The target is a polymerase nucleotidyl transferase domain-containing protein from Mesotoga.

Target sequence: MQSLDKILSVLKDEMPYFRLRYQIESLRVFGSYARGEQNKESDLDLLVRFEENANLTLIDYIDLRNELSSLLSVKIDLVDESTLKPLIGEHILREAIEI

Starting nanobody (VHH), numbered sequentially rather than by an antibody scheme: QLQLQESGPGLVKPSETLSLTCTVSGGSIRTRFSAWSWIRQPPGKGLEWIGHIFYFGITLYNPSLENRVTISVDTSKNQFSLKLSSVTAADTAVYYCARGVIQRGGGYLFDYRGQGTLVTVSS

A model of the two together, with the target as the first chain:
Amino acid sequence: MQSLDKILSVLKDEMPYFRLRYQIESLRVFGSYARGEQNKESDLDLLVRFEENANLTLIDYIDLRNELSSLLSVKIDLVDESTLKPLIGEHILREAIEI
Amino acid sequence: QLQLQESGPGLVKPSETLSLTCTVSGGSIRTRFSAWSWIRQPPGKGLEWIGHIFYFGITLYNPSLENRVTISVDTSKNQFSLKLSSVTAADTAVYYCARGVIQRGGGYLFDYRGQGTLVTVSS
């Protein structure tokens, strides 16, 4: 189980690669890791927003999740911000930490 | 060309700690997306993945061994290491270090491997 600070540090260093490869505008941590409540069984919850003109396939989305999981050695729950409903999205966005 | 070389004692007493070092030459251990890995092959058995470490310190261990395994990295020496505690005869194996490169889609390609070193656990 990795600390939030370590996860953020690794992600910040690798963000130029992920931004270019997957047309990412922003990436945030939310859920138990953002609240400091994670345990060994916790997924890392990531909120992604893609560039407006991104043309990603479902395969690209799955590849992104899997590459992040491999890099961080943790199961990733990757949520696309554009799919959030307004009320639920507000809750997630309030706790989310920008990378 | 990148080369990996295992080093450490070839004989370890039961209940003690097996300790190996892998020296990386011909390239830097600070390579992006490289999972610096330990793998072993007990006599007459297949390969068993032990775990890996990235140069920035994140580790992943085989769940069957994780209570006994520590993998560490020393980037200043271009080395990574394995410690396996409380060994028994079942830990006798040829131990290899290897580089696993994260592929598109998250899988690993093991493109370089050391020659292997036999570690015998015996009284």

All structures and binding outcomes described here are computational predictions, and none has been measured.

The substitution Ile58→Leu, in the binder's CDR2, ranks far worse than the starting design. Ile58 rests against target Gln2, Lys6 and Leu72, whereas the leucine mutant cannot be placed reliably on the target. The two side chains are alike in size and hydrophobicity, so the difference probably lies in shape, with isoleucine branching closer to the backbone.

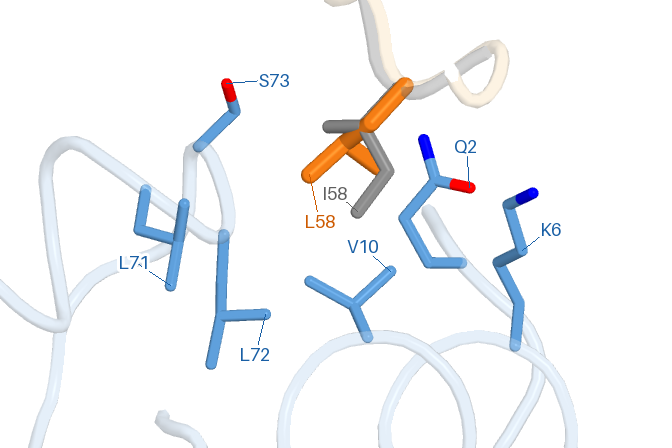
Ile58→Leu laid onto the starting pose, with the old side chain in gray, the new one in orange, and target Gln2, Lys6, Val10 and Leu72 among the residues in blue. Each close-up shows one of several predicted models, with close polar atoms joined by dashes; the discussion ignores those that don't recur across predictions.

At the neighboring CDR2 position, Gly57→Glu scores far below the starting design. The glycine makes no consistent contact with the target, and the mutant has no dependable bound structure, so contacts do not explain the result. The loop may need a backbone conformation that glycine adopts more easily than glutamate.

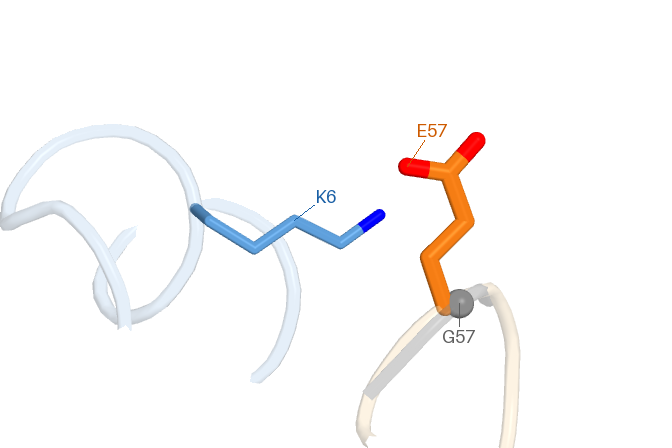
Gly57→Glu superposed on the starting pose, beside target Lys6.

With Tyr108→Gln in CDR3, computed binding goes down sharply from the start. The tyrosine hydrogen-bonds to the backbone of target Ser70, and after the substitution the binder's placement becomes uncertain. Glutamine can also form hydrogen bonds, which suggests that the reach and rigidity of the aromatic ring matter in addition to the polar group it carries.

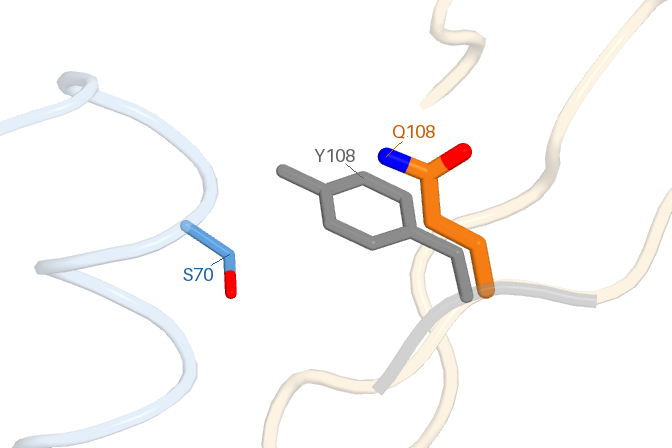
Tyr108→Gln, shown with target Ser70.

Gly106→Gln, also in CDR3, is computed to be strongly unfavorable relative to the start. The backbone of Gly106 forms a hydrogen bond with target Ser70, but no convincing complex emerges for the mutant. A loop that binds through its backbone must approach closely, and it may have little room for a glutamine side chain.

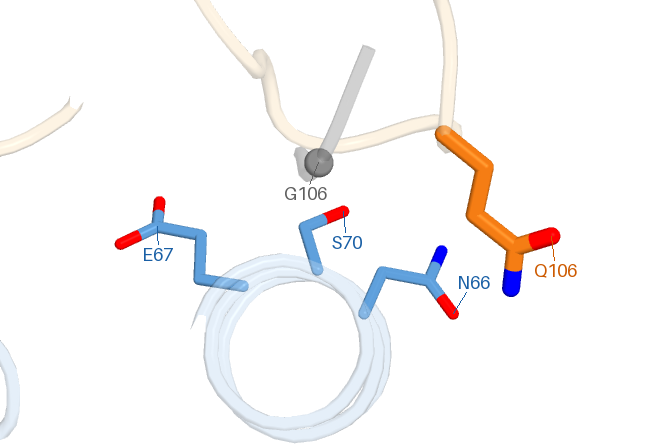
Gly106→Gln overlaid on the starting pose, near target Asn66, Glu67 and Ser70.

Back in CDR2, the Ile58→Tyr mutant ranks much lower than the starting design. The packing of isoleucine against target Gln2, Lys6 and Leu72 gives way to a poorly defined binding mode. Tyrosine is longer, flatter and polar at its tip, and it plausibly fits badly where a compact, branched side chain sits.

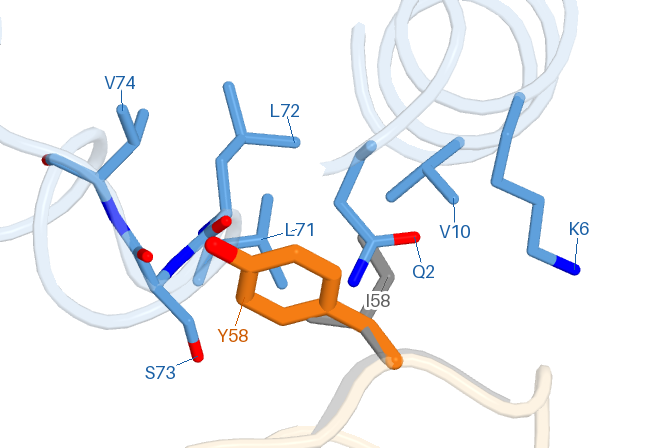
Ile58→Tyr laid onto the starting pose, among target Gln2, Lys6, Val10 and Leu71 through Val74.

The CDR2 substitution Tyr55→Asn ranks far worse than the start. Tyr55 has no persistent target contact, yet the asparagine mutant yields no reliable complex. Although the contacts offer no explanation, one possibility is that the large ring supports the shape of the binding loops in a way that a small amide cannot.

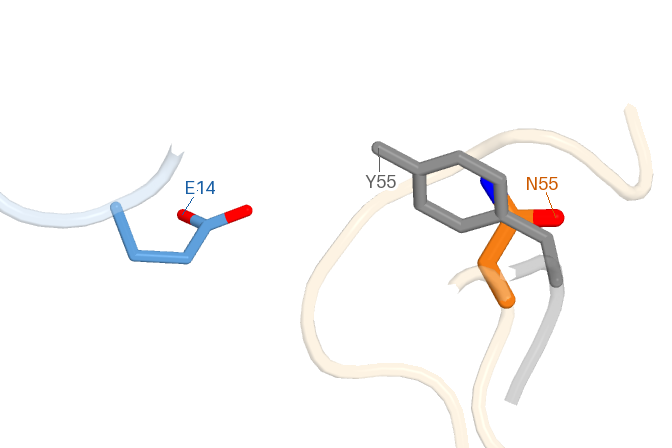
Tyr55→Asn superposed on the starting pose, with target Glu14.

Gly105→Tyr in CDR3 scores far below the start, which remains the best design so far. Gly105 hydrogen-bonds through its backbone to Asn66 and Glu67 on a target helix, while the mutant's position on the target is unresolved. A bulky ring would probably hold the loop away from this helix or restrict the bend needed to reach it.

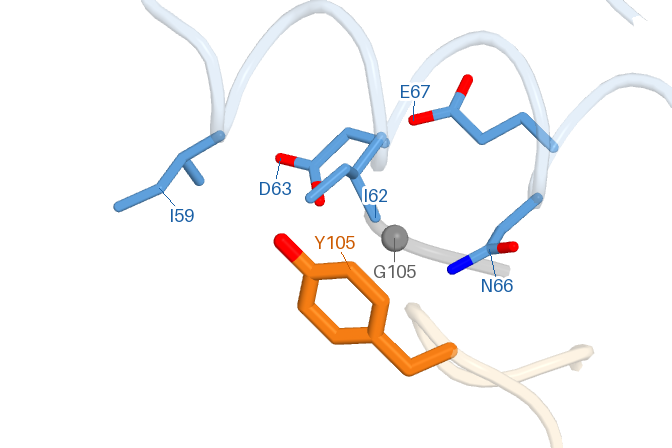
Gly105→Tyr overlaid on the starting pose, beside target Ile59, Ile62, Asp63, Asn66 and Glu67.

In CDR1, Phe33→Trp ranks better than the start and becomes the best design so far. Phenylalanine lies against target Tyr17 and Leu71. Tryptophan keeps the contact with Tyr17, packs against target Glu14 and Phe18, and forms a hydrogen bond to Glu14. Its indole offers both a broader aromatic surface and an NH donor, a combination that appears well suited to a helix presenting aromatic rings beside a carboxylate.

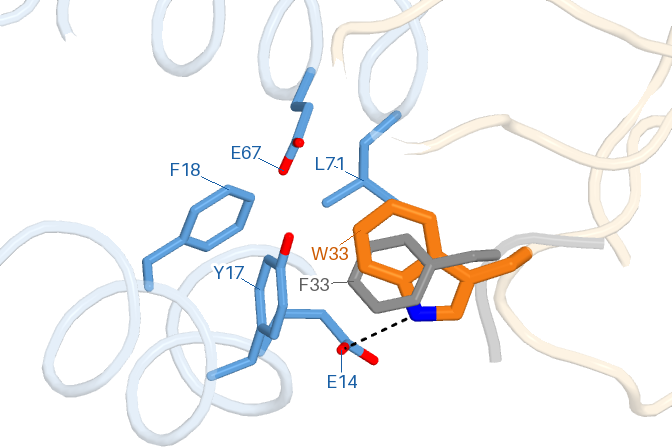
Phe33→Trp, with target Glu14, Tyr17, Phe18, Glu67 and Leu71.

Added to the Trp33 design, Ile58→Phe ranks lower than that parent and is not kept. The ring retains isoleucine's contacts with target Gln2, Lys6 and Leu72 and extends to Ile7 and Val10. Elsewhere, however, target Ser73 loses its hydrogen bond with binder His52 and its packing with binder Leu60, and a backbone hydrogen bond to target Ser70 passes from binder Gly107 to Gly106. The larger side chain seems to shift how the binder sits, so that local gains come at a cost to the wider interface.

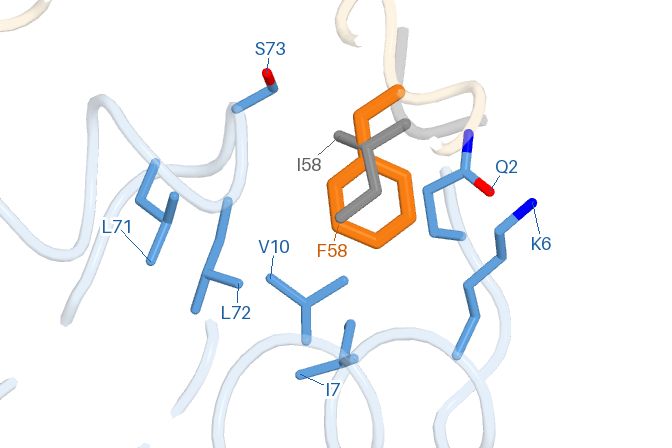
Ile58→Phe, among target Gln2, Lys6, Ile7, Val10 and Leu71 through Ser73.

When Arg32→Asn is made in CDR1, computed binding goes down steeply relative to the Trp33 design. In that design the arginine lies along target Asp13 and Glu14 and forms salt bridges with them. The mutant gives no trustworthy bound arrangement. Asparagine is short and neutral, and it probably lacks both the reach and the charge to engage this acidic patch.

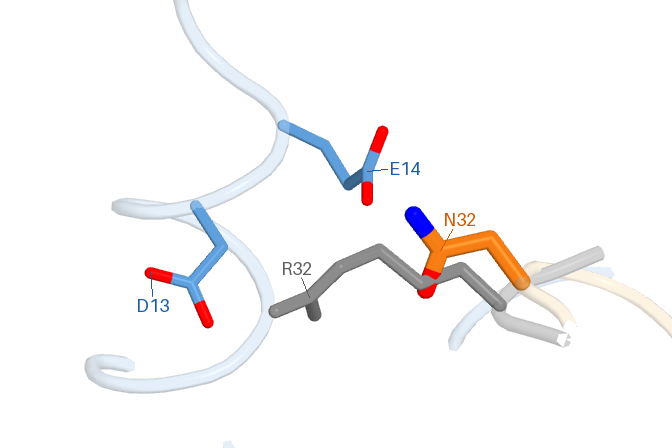
Arg32→Asn laid onto the Trp33 design's pose, facing target Asp13 and Glu14.

Phe54→Leu in CDR2 is computed to be highly unfavorable against the same parent. Phe54 makes a hydrophobic contact with target Leu71, and with leucine in its place the complex is no longer well defined. Nonpolar character alone appears insufficient, perhaps because covering Leu71 takes the length and flat face of a ring.

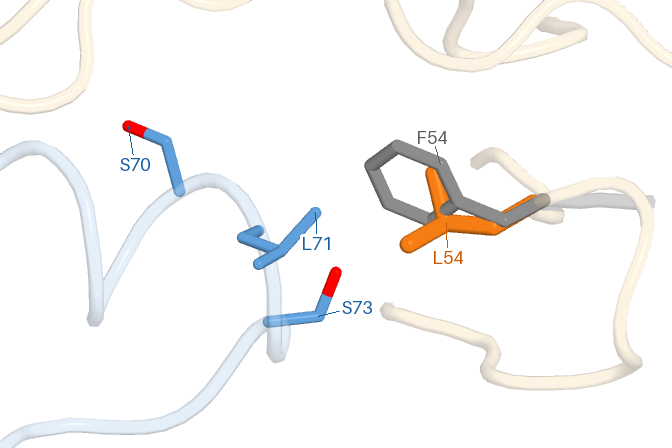
Phe54→Leu superposed on the Trp33 design's pose, near target Ser70, Leu71 and Ser73.

The CDR2 mutant Leu60→Gly scores above the Trp33 design, and the best design so far now carries both Trp33 and Gly60. Leucine presses against Ser73 in a target loop, whereas glycine only grazes it. A small polar serine offers leucine little hydrophobic surface, so removing the side chain may cost little while relieving crowding or letting CDR2 settle more easily.

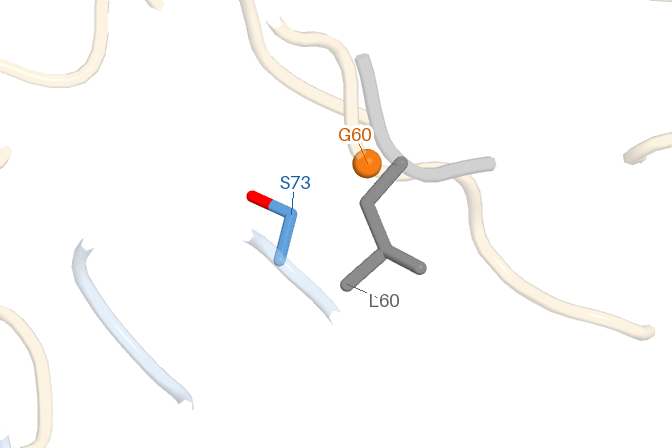
Leu60→Gly, beside target Ser73.

On this Trp33/Gly60 background, Ile58→Tyr ranks far worse than its parent. Isoleucine here touches target Gln2, Lys6, Val10 and Leu72, and the tyrosine mutant again cannot be positioned with confidence. The substitutions at binder positions 33 and 60 have evidently not made this site receptive to tyrosine. Together with the leucine and phenylalanine results, this points to a preference for isoleucine's particular shape.

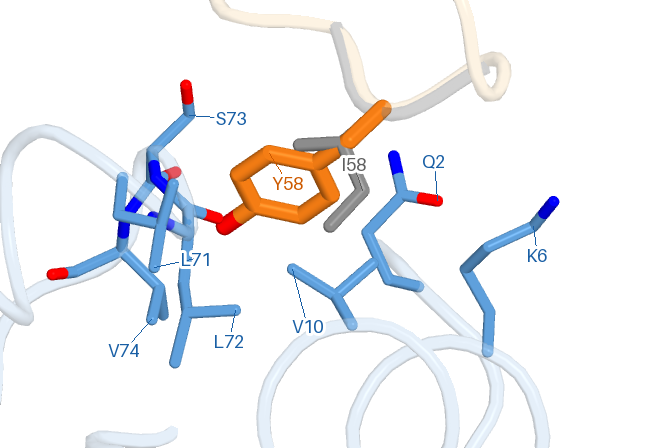
Ile58→Tyr overlaid on the Trp33/Gly60 design's pose, among target Gln2, Lys6, Val10 and Leu71 through Val74.

Gly60→Arg scores far below the best design so far, so glycine is retained. Where glycine just brushes target Ser73, arginine introduces a long, charged side chain and leaves the binding mode uncertain. Glycine ranks ahead of both leucine and arginine, which is consistent with limited room at this position, although arginine's charge may add a penalty of its own.

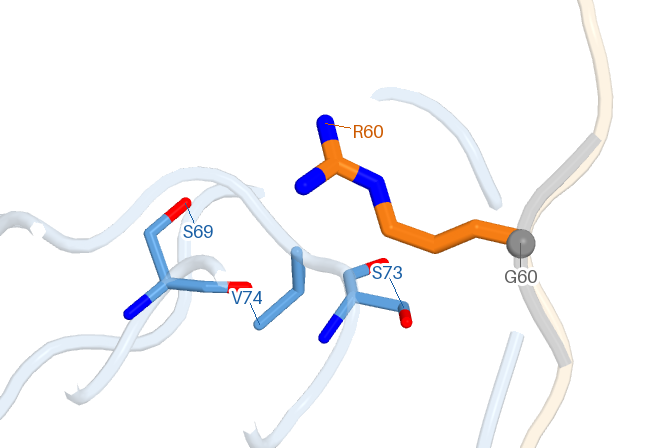
Gly60→Arg laid onto the Trp33/Gly60 design's pose, near target Ser69, Ser73 and Val74.

With Ser34→Val in CDR1, computed binding goes up relative to the Trp33/Gly60 design, and the substitution is carried forward. Neither residue makes a steady contact with the target, and binder Arg32 even loses a hydrogen bond to the backbone of target Asp13, so the contacts do not account for the gain. Valine may act within the nanobody, steadying the loop that presents Trp33.

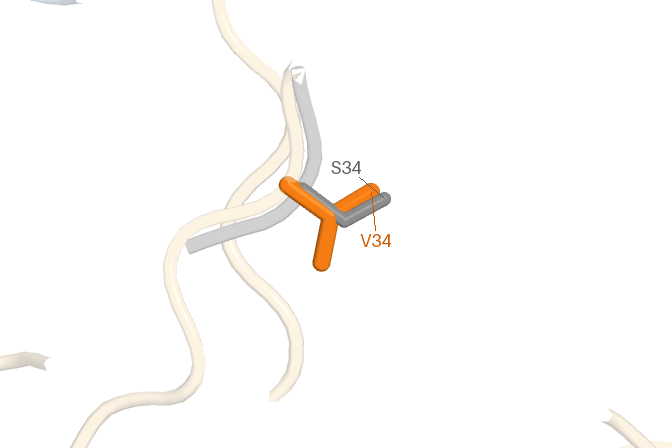
Ser34→Val, with no target residue close enough to be drawn.

The CDR3 substitution Gln103→Arg ranks about level with the Trp33/Val34/Gly60 design and is not adopted. Glutamine and arginine both make only a glancing contact with target Glu67. Arginine could in principle pair with that carboxylate, but no salt bridge appears, suggesting that a nearby opposite charge adds little without suitable geometry.

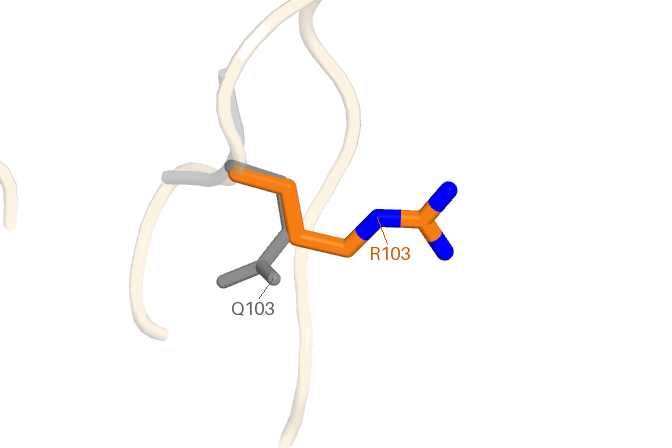
Gln103→Arg, with no target residue near enough to be shown.

The best design overall is Phe33→Trp/Ser34→Val/Leu60→Gly, which ranks far better than the start and has a confidently predicted interface.

Its sequence is: QLQLQESGPGLVKPSETLSLTCTVSGGSIRTRWVAWSWIRQPPGKGLEWIGHIFYFGITGYNPSLENRVTISVDTSKNQFSLKLSSVTAADTAVYYCARGVIQRGGGYLFDYRGQGTLVTVSS

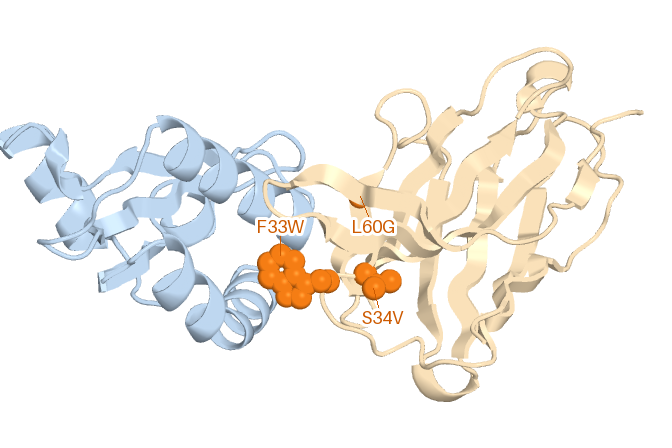
The whole final complex, with the target in pale blue, the binder in pale orange and the Phe33→Trp/Ser34→Val/Leu60→Gly substitutions as orange spheres.

Against this target, the predictions favor a binder that fits the hydrophobic surface around target Leu71 and Leu72 closely and surrounds it with polar contacts. In CDR1, they favor a long, positive residue at position 32 to pair with target Glu14, and tryptophan at 33 to hydrogen-bond to Glu14 while covering target Tyr17, Phe18 and Leu71. In CDR2, they favor an aromatic ring at 54 against target Leu71 and isoleucine at 58 against target Gln2, Lys6 and Leu72. In CDR3, they favor glycines at 105 and 106, where the loop runs past target Glu67 and Ser70, and tyrosine at 108 to reach the Ser70 backbone. Binder His52, Phe56, Ile102, Arg104 and Gly107 also contact the target, but their preferences are untested.

Positions with little or no target contact matter too, with Val34, Tyr55, Gly57 and Gly60 in the binder each preferred over the alternatives tried. For predicted binding, the changes to avoid are large side chains in place of the glycines at 57, 60, 105 and 106, loss of the rings at 54, 55 and 108, a short neutral residue at 32, and leucine or an aromatic ring in place of Ile58.